# Nanobody variants against an enoyl-CoA hydratase/isomerase family protein

Target sequence: MTDKLIDSGPVLLDLDADGVARLRLNRPEAANGMNVELLKALHSAIMLVHGESRVRAVVLSGEGRHFCAGGDVRDFASKGEGLPDYLREATSWLQIAVSALVQLRPPVIAAVHGFAAGGGGFGLACAADLVVAAESAKFFSGAVRVGMAPDAGVTVTLARLVGLRKAMEILLTNPTLTAREALDAGLLTKVVPDETVRDEALALARTIVALPPKAIAATKRLLWQGLGSSLDSQLPDEARTVSELSGTADSREGLAAVIVRRSPNFTGE

Starting nanobody, numbered sequentially along the chain: QLQLVESGGGLVQAGGSMRLSCAASRNIAFMFMGWHRQAPGKQRELVAKIEFERPDYADSVKGRFTISRDNTKNTVYLQMNSLKVEDTAVYYCAALDLMTLKSYWGQGTQVTVSS

This is the structural model for those sequences.
């Protein structure tokens, strides 16, 4: 039984009975190029996920031939002298959408096929917690090619994923990366045959669904928080978090299952 | 690196139809594709383009021509209906590679519309 939470417009959202939400960019005719309408819808869809306690994992994908080719260049070109004001608004919607995505309690798995480009495609892939990519997928920033700078948090996330020297090469010289090159650089979780990318992302999401959701959410929070923390400031939060989690029913179930060598049954409590 | 080969041109009577094909030597999924034409003594002009799945047409052909693409065959089509003598030209397939920003052109195919 699948609940269609958003079933029309530039972003779609559904939730299956197992707690996997599918968040889908839906401007396939434009390769899911971002305009203000899509960005507002994306933020709204992410906020619905924030409020839905049934969601245990999120799969982010794009309808059509591509994941996301970045900003909608036709839309941008139509703005003429008004482009800076328009982009100030558009990038603000992108900023809050990316922040909301990173702050989601359930992990986000990006299922990437076709293009993952610009702040939209490349930036969203870097902001996802895990990435499953089709073998034929292509990745590139592209911002410098049009006289702009990277956005969507990529100047932080990419350097942490691939190291500063590699991030400088990618963002300054804008190479197009194959899925294999992106995997070797540390950008991706796995590369799979094109026809299986959806099913492989769903399979990964289902392994997450079987895990204790409070521990998963805390682990994600600590990892993202730690990018901006010192060791000394992070250690007390880790210790407190572990102590608090140990009082949950799921922690007790996990310990009991290990002791008697059985599979645990996590309930979220 | 990319070769574009047009086919399907020839002689047709006014009011008739014709379909041009452009076969690409490699994957076109990451390219903007288009058709241009050049009549004798005239400058080359855009006829139709397709950016991902969004077509766009010159006013002179809107409603009569349809551009489409088949990425599995690496082929772009131009369906030309209600042809006019003014449509007589050499038709060129064009590609813009989005990963390199390089443009590529085919050798052209002649379309002649007789009254």
């Amino acid at each position: 039984m699948t609940d269609k939470l958003i079933d029309s417009g530039p972003v779609l959202l559904d939730l299956d009975a197992d707690g996997v939400a599918r968040l889908r960019l839906n401007r396939p005719e434009a390769a899911n190029g971002m305009n203000v309408e899509l960005l507002k819808a994306l933020h709204s869809a992410i906020m619905l996920v924030h409020g839905e306690s049934r969601v245990r994992a999120v799969v982010l994908s794009g309808e059509g031939r591509h994941f996301c080719a970045g900003g909608d260049v036709r839309d941008f070109a139509s703005k003429g002298e008004g482009l800076p004001d328009y982009l100030r608004e558009a990038t603000s919607w992108l900023q809050i959408a990316v922040s909301a995505l990173v702050q989601l309690r359930p992990p986000v798995i990006a299922a990437v096929h076709g293009f993952a480009a610009g702040g939209g495609g490349f930036g969203l892939a870097c902001a996802a917690d895990l990435v499953v990519a089709a073998e034929s997928a292509k990745f590139f920033s592209g911002a410098v090619r049009v006289g702009m700078a990277p956005d969507a948090g990529v100047t932080v996330t990419l350097a942490r994923l691939v190291g500063l020297r590699k991030a400088m090469e990618i963002l300054l010289t804008n190479p197009t990366l194959t899925a294999r090159e992106a995997l070797d650089a540390g950008l991706l979780t796995k590369v799979v045959p094109d026809e299986t990318v959806r099913d492989e992302a769903l399979a990964l999401a289902r392994t997450i669904v079987a895990l204790p959701p409070k521990a998963i959410a805390a682990t994600k929070r600590l990892l993202w928080q730690g990018l901006g923390s010192s060791l000394d400031s992070q250690l007390p939060d880790e210790a407190r978090t572990v102590s608090e989690l140990s009082g949950t029913a799921d922690s007790r179930e996990g310990l009991a299952a290990v002791i008697v060598r059985r599979s645990p049954n996590f309930t979220g409590e | 690196q990319l070769q574009l080969v047009e086919s399907g041109g020839g002689l047709v009577q006014a009011g008739g139809s014709m379909r041009l094909s452009c076969a690409a030597s490699r994957n076109i999924a990451f390219m903007f594709m288009g058709w241009h034409r050049q009549a004798p003594g005239k400058q080359r002009e855009l006829v139709a383009k397709i950016e991902f799945e969004r077509p766009d047409y010159a006013d002179s052909v809107k409603g009569r021509f349809t551009i489409s693409r088949d990425n599995t065959k690496n082929t772009v089509y131009l369906q030309m209906n209600s042809l006019k003598v003014e449509d007589t030209a050499v038709y060129y397939c064009a590609a813009l590679d989005l990963m390199t920003l390089k443009s590529y052109w085919g050798q052209g195919t002649q379309v002649t519309v007789s009254s």

All structures and binding outcomes here come from prediction, not measurement.

## 1. E53A/R54Y

What follows from E53A/R54Y in CDR2, where the binder's E53 and R54 form salt bridges with target R65 and D72, respectively?

The pair is computed to be strongly unfavorable, and no reliable pose emerges. Losing the salt bridges may be responsible, but the mutations cannot be judged separately. The starting design remains the baseline.

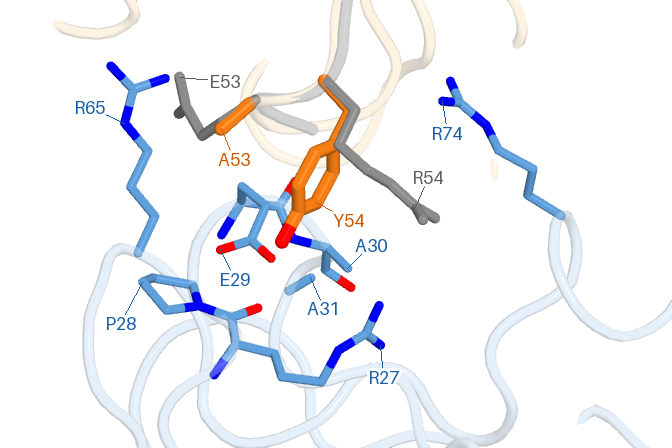
E53A/R54Y on the earlier pose near target E29, R65 and R74, with old side chains gray, new ones orange and target residues blue. In every panel, a dashed line is a polar contact in that particular model; the text follows the consensus of the predictions, so the two can differ.

## 2. M99T

In CDR3, the binder's M99 rests against target F115, K138 and T176 and makes a backbone hydrogen bond to R145. How does threonine compare?

M99T is computed to be favorable and becomes the baseline. T99 keeps only the packing on target F115 and T176, so the contacts do not explain the gain.

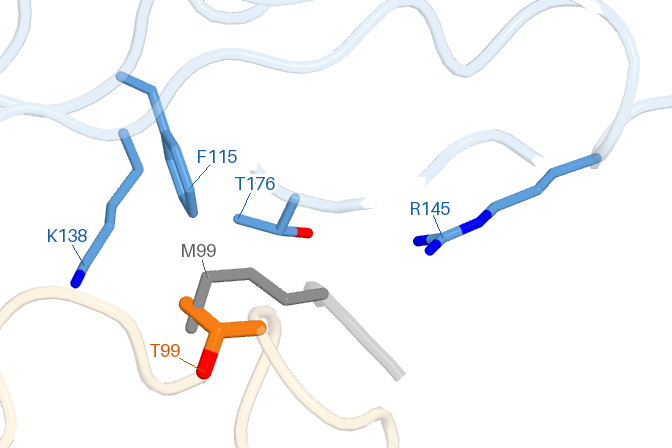
M99T beside target F115, K138, R145 and T176.

## 3. A29Q/T99W

The binder's A29, in CDR1, grazes target H66, while T99 meets target F115 and T176. What does A29Q/T99W do?

It is computed to be unfavorable and is dropped. The pose changes: W99 lies against target V73 and V146, and Q29 has no lasting contact. Tryptophan may be too bulky for the original spot, though its effect is not isolated.

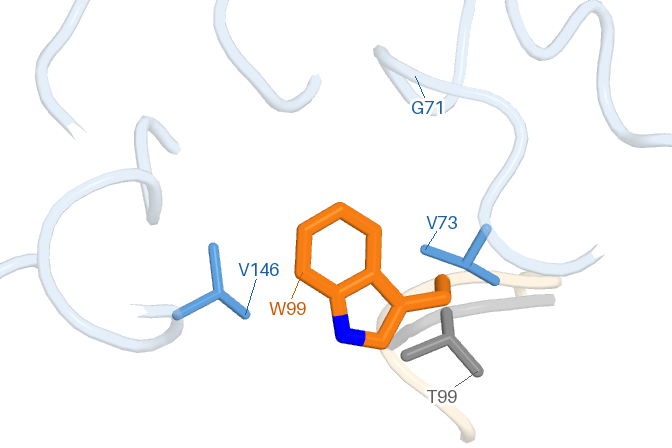
T99W near target V73 and V146, with the earlier binder laid onto the variant's pose.

## 4. A29D/F32H

With binder A29 just brushing target H66 and its CDR1 neighbor F32 making no steady contact, how does A29D/F32H fare?

Computed to be favorable, this variant becomes the baseline. D29 forms a backbone hydrogen bond to target H66 and takes over the salt bridge to target R65 from binder E53. H32 has no regular partner, making aspartate the likelier, though unproven, contributor.

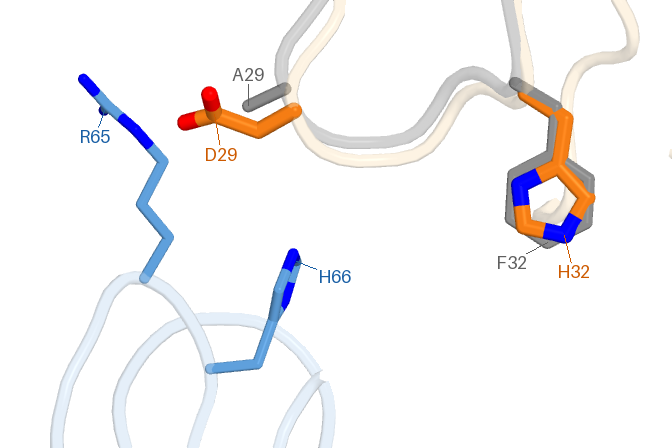
A29D/F32H with target R65 and H66.

## 5. R54S

Binder R54 pairs with target D72 and packs against E29, A30 and R74, but sits near the positive charges of target R27 and R74. What happens with serine?

R54S is computed to be strongly unfavorable, so the baseline stands. S54 makes backbone-mediated hydrogen bonds with target E29 and R74 but loses the salt bridge and packing, which apparently outweigh any charge repulsion.

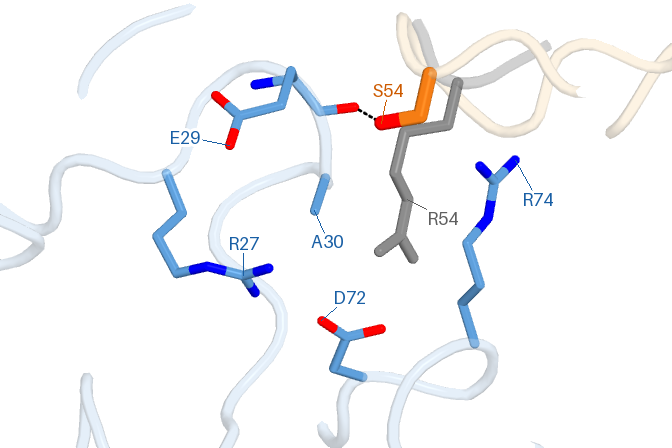
R54S among target R27, E29, A30, D72 and R74.

## 6. R54Y

What if R54Y alone puts an aromatic ring where the binder's arginine meets target E29, A30, D72 and R74?

The mutation is computed to be very unfavorable, yields no dependable pose and is discarded. Bulk without positive charge seems a poor substitute.

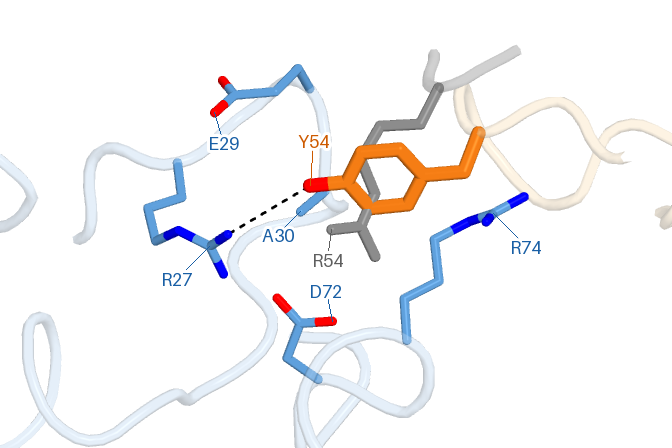
R54Y with target E29, A30, D72 and R74.

## 7. E51R/F52I

In CDR2, binder E51 forms a salt bridge with target R74, and F52 lies against target A30, A31, H66, A69 and F115. What comes of E51R/F52I?

The combination is computed to be strongly unfavorable and is not kept. The binder cannot be placed with confidence. Plausibly, R51 repels target R74, while isoleucine lacks the ring's broad packing face.

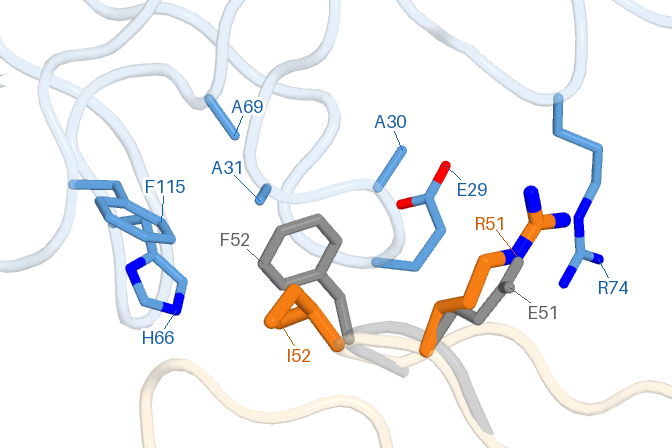
E51R/F52I on the earlier pose near target A30, A31, A69 and R74.

## 8. H32F/E51D

H32F/E51D restores phenylalanine at a binder position lacking steady contact and shortens the acid paired with target R74. What is the effect?

The variant is computed to be favorable and is the new baseline. D51 keeps the salt bridge and also packs against target R74, while F32 stays unengaged. Binder T99 gains target F140, binder F30 trades target G114 and K138 for A69, and binder F52 leaves target F115. The shorter acid may seat the loops better, although F32 could contribute indirectly.

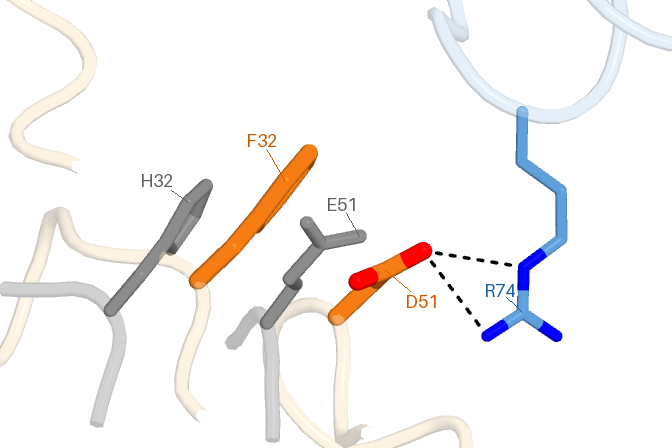
H32F/E51D with target R74.

## 9. T99M

Binder T99 now touches target F115 and F140, with a backbone hydrogen bond to R145. How does methionine do in this setting?

T99M is computed to be unfavorable, and threonine stays. M99 retains those contacts and adds target T176, so lost contacts are not the explanation. Holding a long, flexible side chain still may carry a cost.

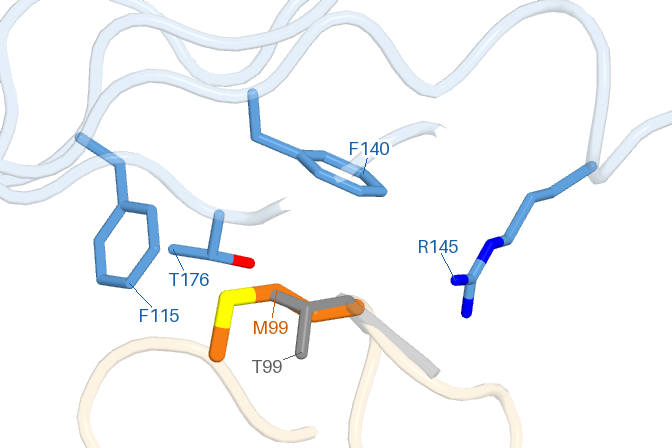
T99M beside target F115, F140, R145 and T176.

## 10. R54A/L101D

What does R54A/L101D do, given that binder R54 pairs with target D72 and L101, in CDR3, leans on target R145?

Together they are computed to be strongly unfavorable, with no trustworthy pose, and neither is kept. Losing arginine could account for this, leaving the effect of D101 unknown.

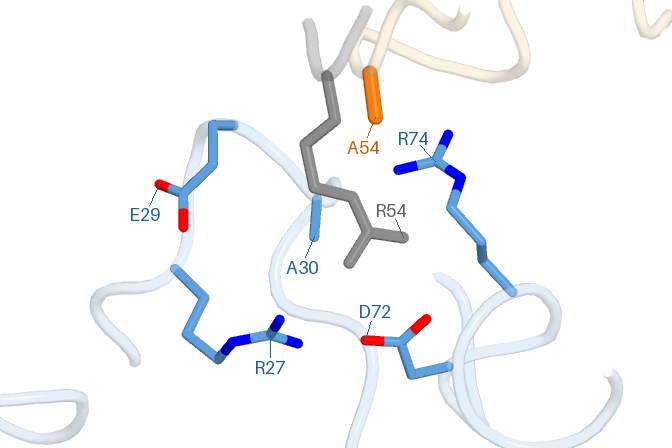
R54A near target E29, A30, D72 and R74.

## 11. R54S

In the baseline carrying D51, binder R54 still contacts target E29, A30, D72 and R74. How does R54S fare here?

It is computed to be unfavorable, less severely than before, and arginine stays. S54 hydrogen-bonds to the backbone of target E29, and binder F30 picks up target A117. Neither seems to repay the lost salt bridge and packing.

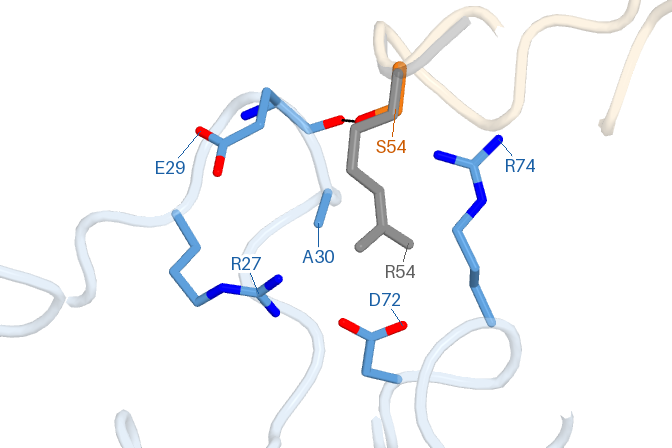
R54S with target R27, E29, A30, D72 and R74.

## 12. F52W/R54K

Binder F52 covers target A30, A31 and A69, while R54 pairs with target D72. What results from F52W/R54K, which keeps a ring and a positive charge?

This variant is computed to be strongly unfavorable and is set aside. W52 adds target H66, but K54 loses target D72 and A30, and binder D29, D51 and T99 also shed contacts. Lysine may lack arginine's reach, or the larger ring may displace the loops.

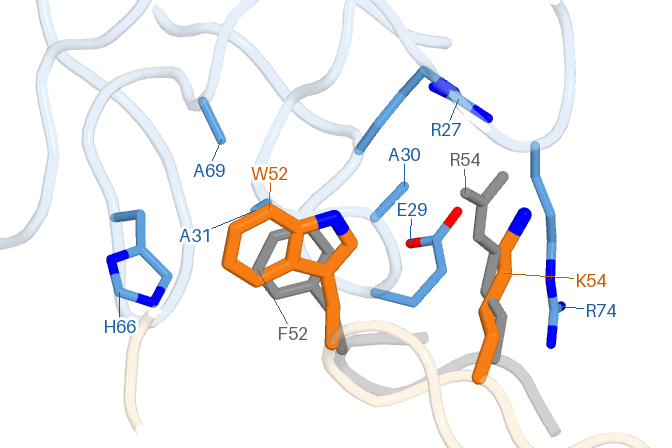
F52W/R54K near target E29, A30, A31, H66, A69 and R74.

## 13. D29Q/T99V

What happens with D29Q/T99V, when binder D29 pairs with target R65 and T99 sits against target F115 and F140?

The result is computed to be very unfavorable, leaving the baseline unchanged. Q29 hydrogen-bonds with target R65 and H66, but the salt bridge returns to binder E53. V99 exchanges target F140 for T176. Either the missing charge or the missing hydroxyl could matter.

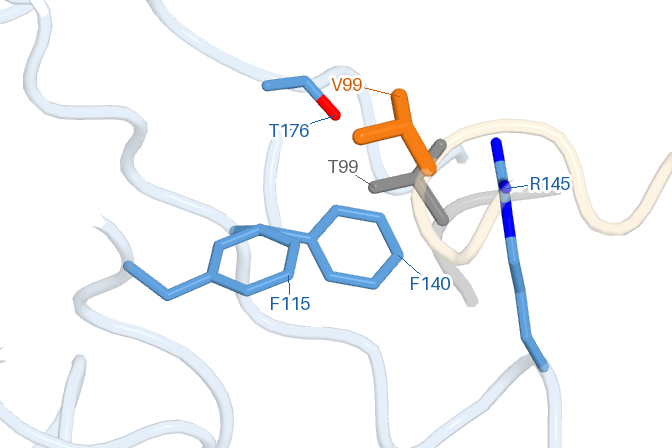
T99V beside target F115, F140, R145 and T176.

## 14. F52P/R54K

F52P/R54K replaces the binder's ring over target A30, A31 and A69, along with its arginine at target D72. How does it compare?

Computed to be strongly unfavorable, it has no reliable pose and is dropped. Proline removes aromatic packing and may distort CDR2, on top of any cost from lysine.

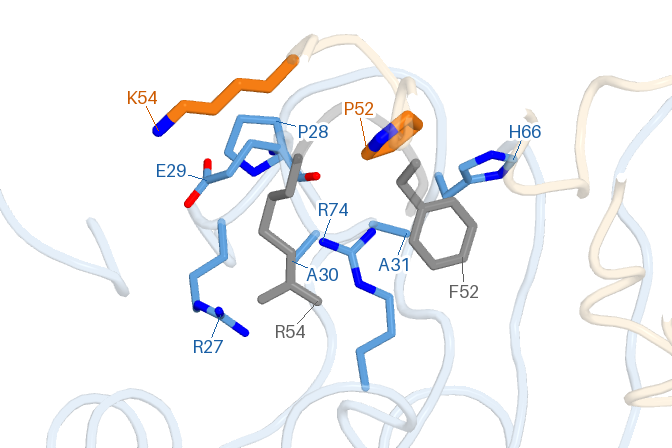
F52P/R54K with target E29, A30, A31, H66 and R74.

## 15. D29N/R54E

Binder D29 and R54 pair with target R65 and D72, respectively. What if D29N/R54E neutralizes the first and reverses the second?

The change is computed to be strongly unfavorable and is not adopted. No credible pose appears; probably both salt bridges are lost, and E54 is repelled by target D72.

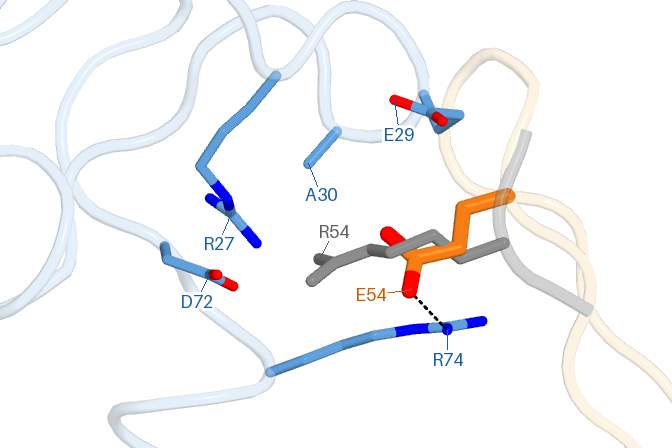
R54E among target R27, E29, A30, D72 and R74.

## What the predictions favor

The best design is variant 8, which differs from the start by A29D/E51D/M99T and is computed to be far more favorable.

Its sequence: QLQLVESGGGLVQAGGSMRLSCAASRNIDFMFMGWHRQAPGKQRELVAKIDFERPDYADSVKGRFTISRDNTKNTVYLQMNSLKVEDTAVYYCAALDLTTLKSYWGQGTQVTVSS

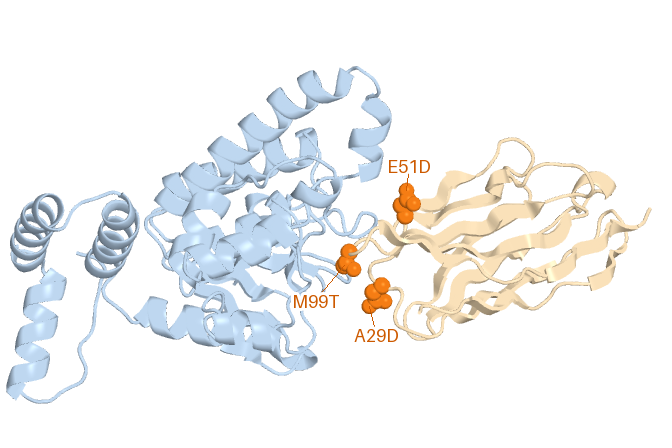
The final complex, with the target pale blue, the binder pale orange and side chains that differ from the start as orange spheres.

The predictions favor matched charges: binder D29 at target R65, binder D51 at target R74 and, most clearly, binder R54 at target D72. Aromatic side chains supply packing, with binder F30 on target H66, A69 and F115, and binder F52 on target A30, A31 and A69. Binder E53 adds a backbone hydrogen bond with target E29. In CDR3, compact threonine is preferred over methionine at 99, beside target F115 and F140, while L101 rests on target R145.

Above all, the predictions argue against replacing binder R54. They also disfavor a neutral residue at binder position 29, a positive one at 51, substitutes for F52, and tryptophan or valine at 99, although those warnings rest on paired mutations.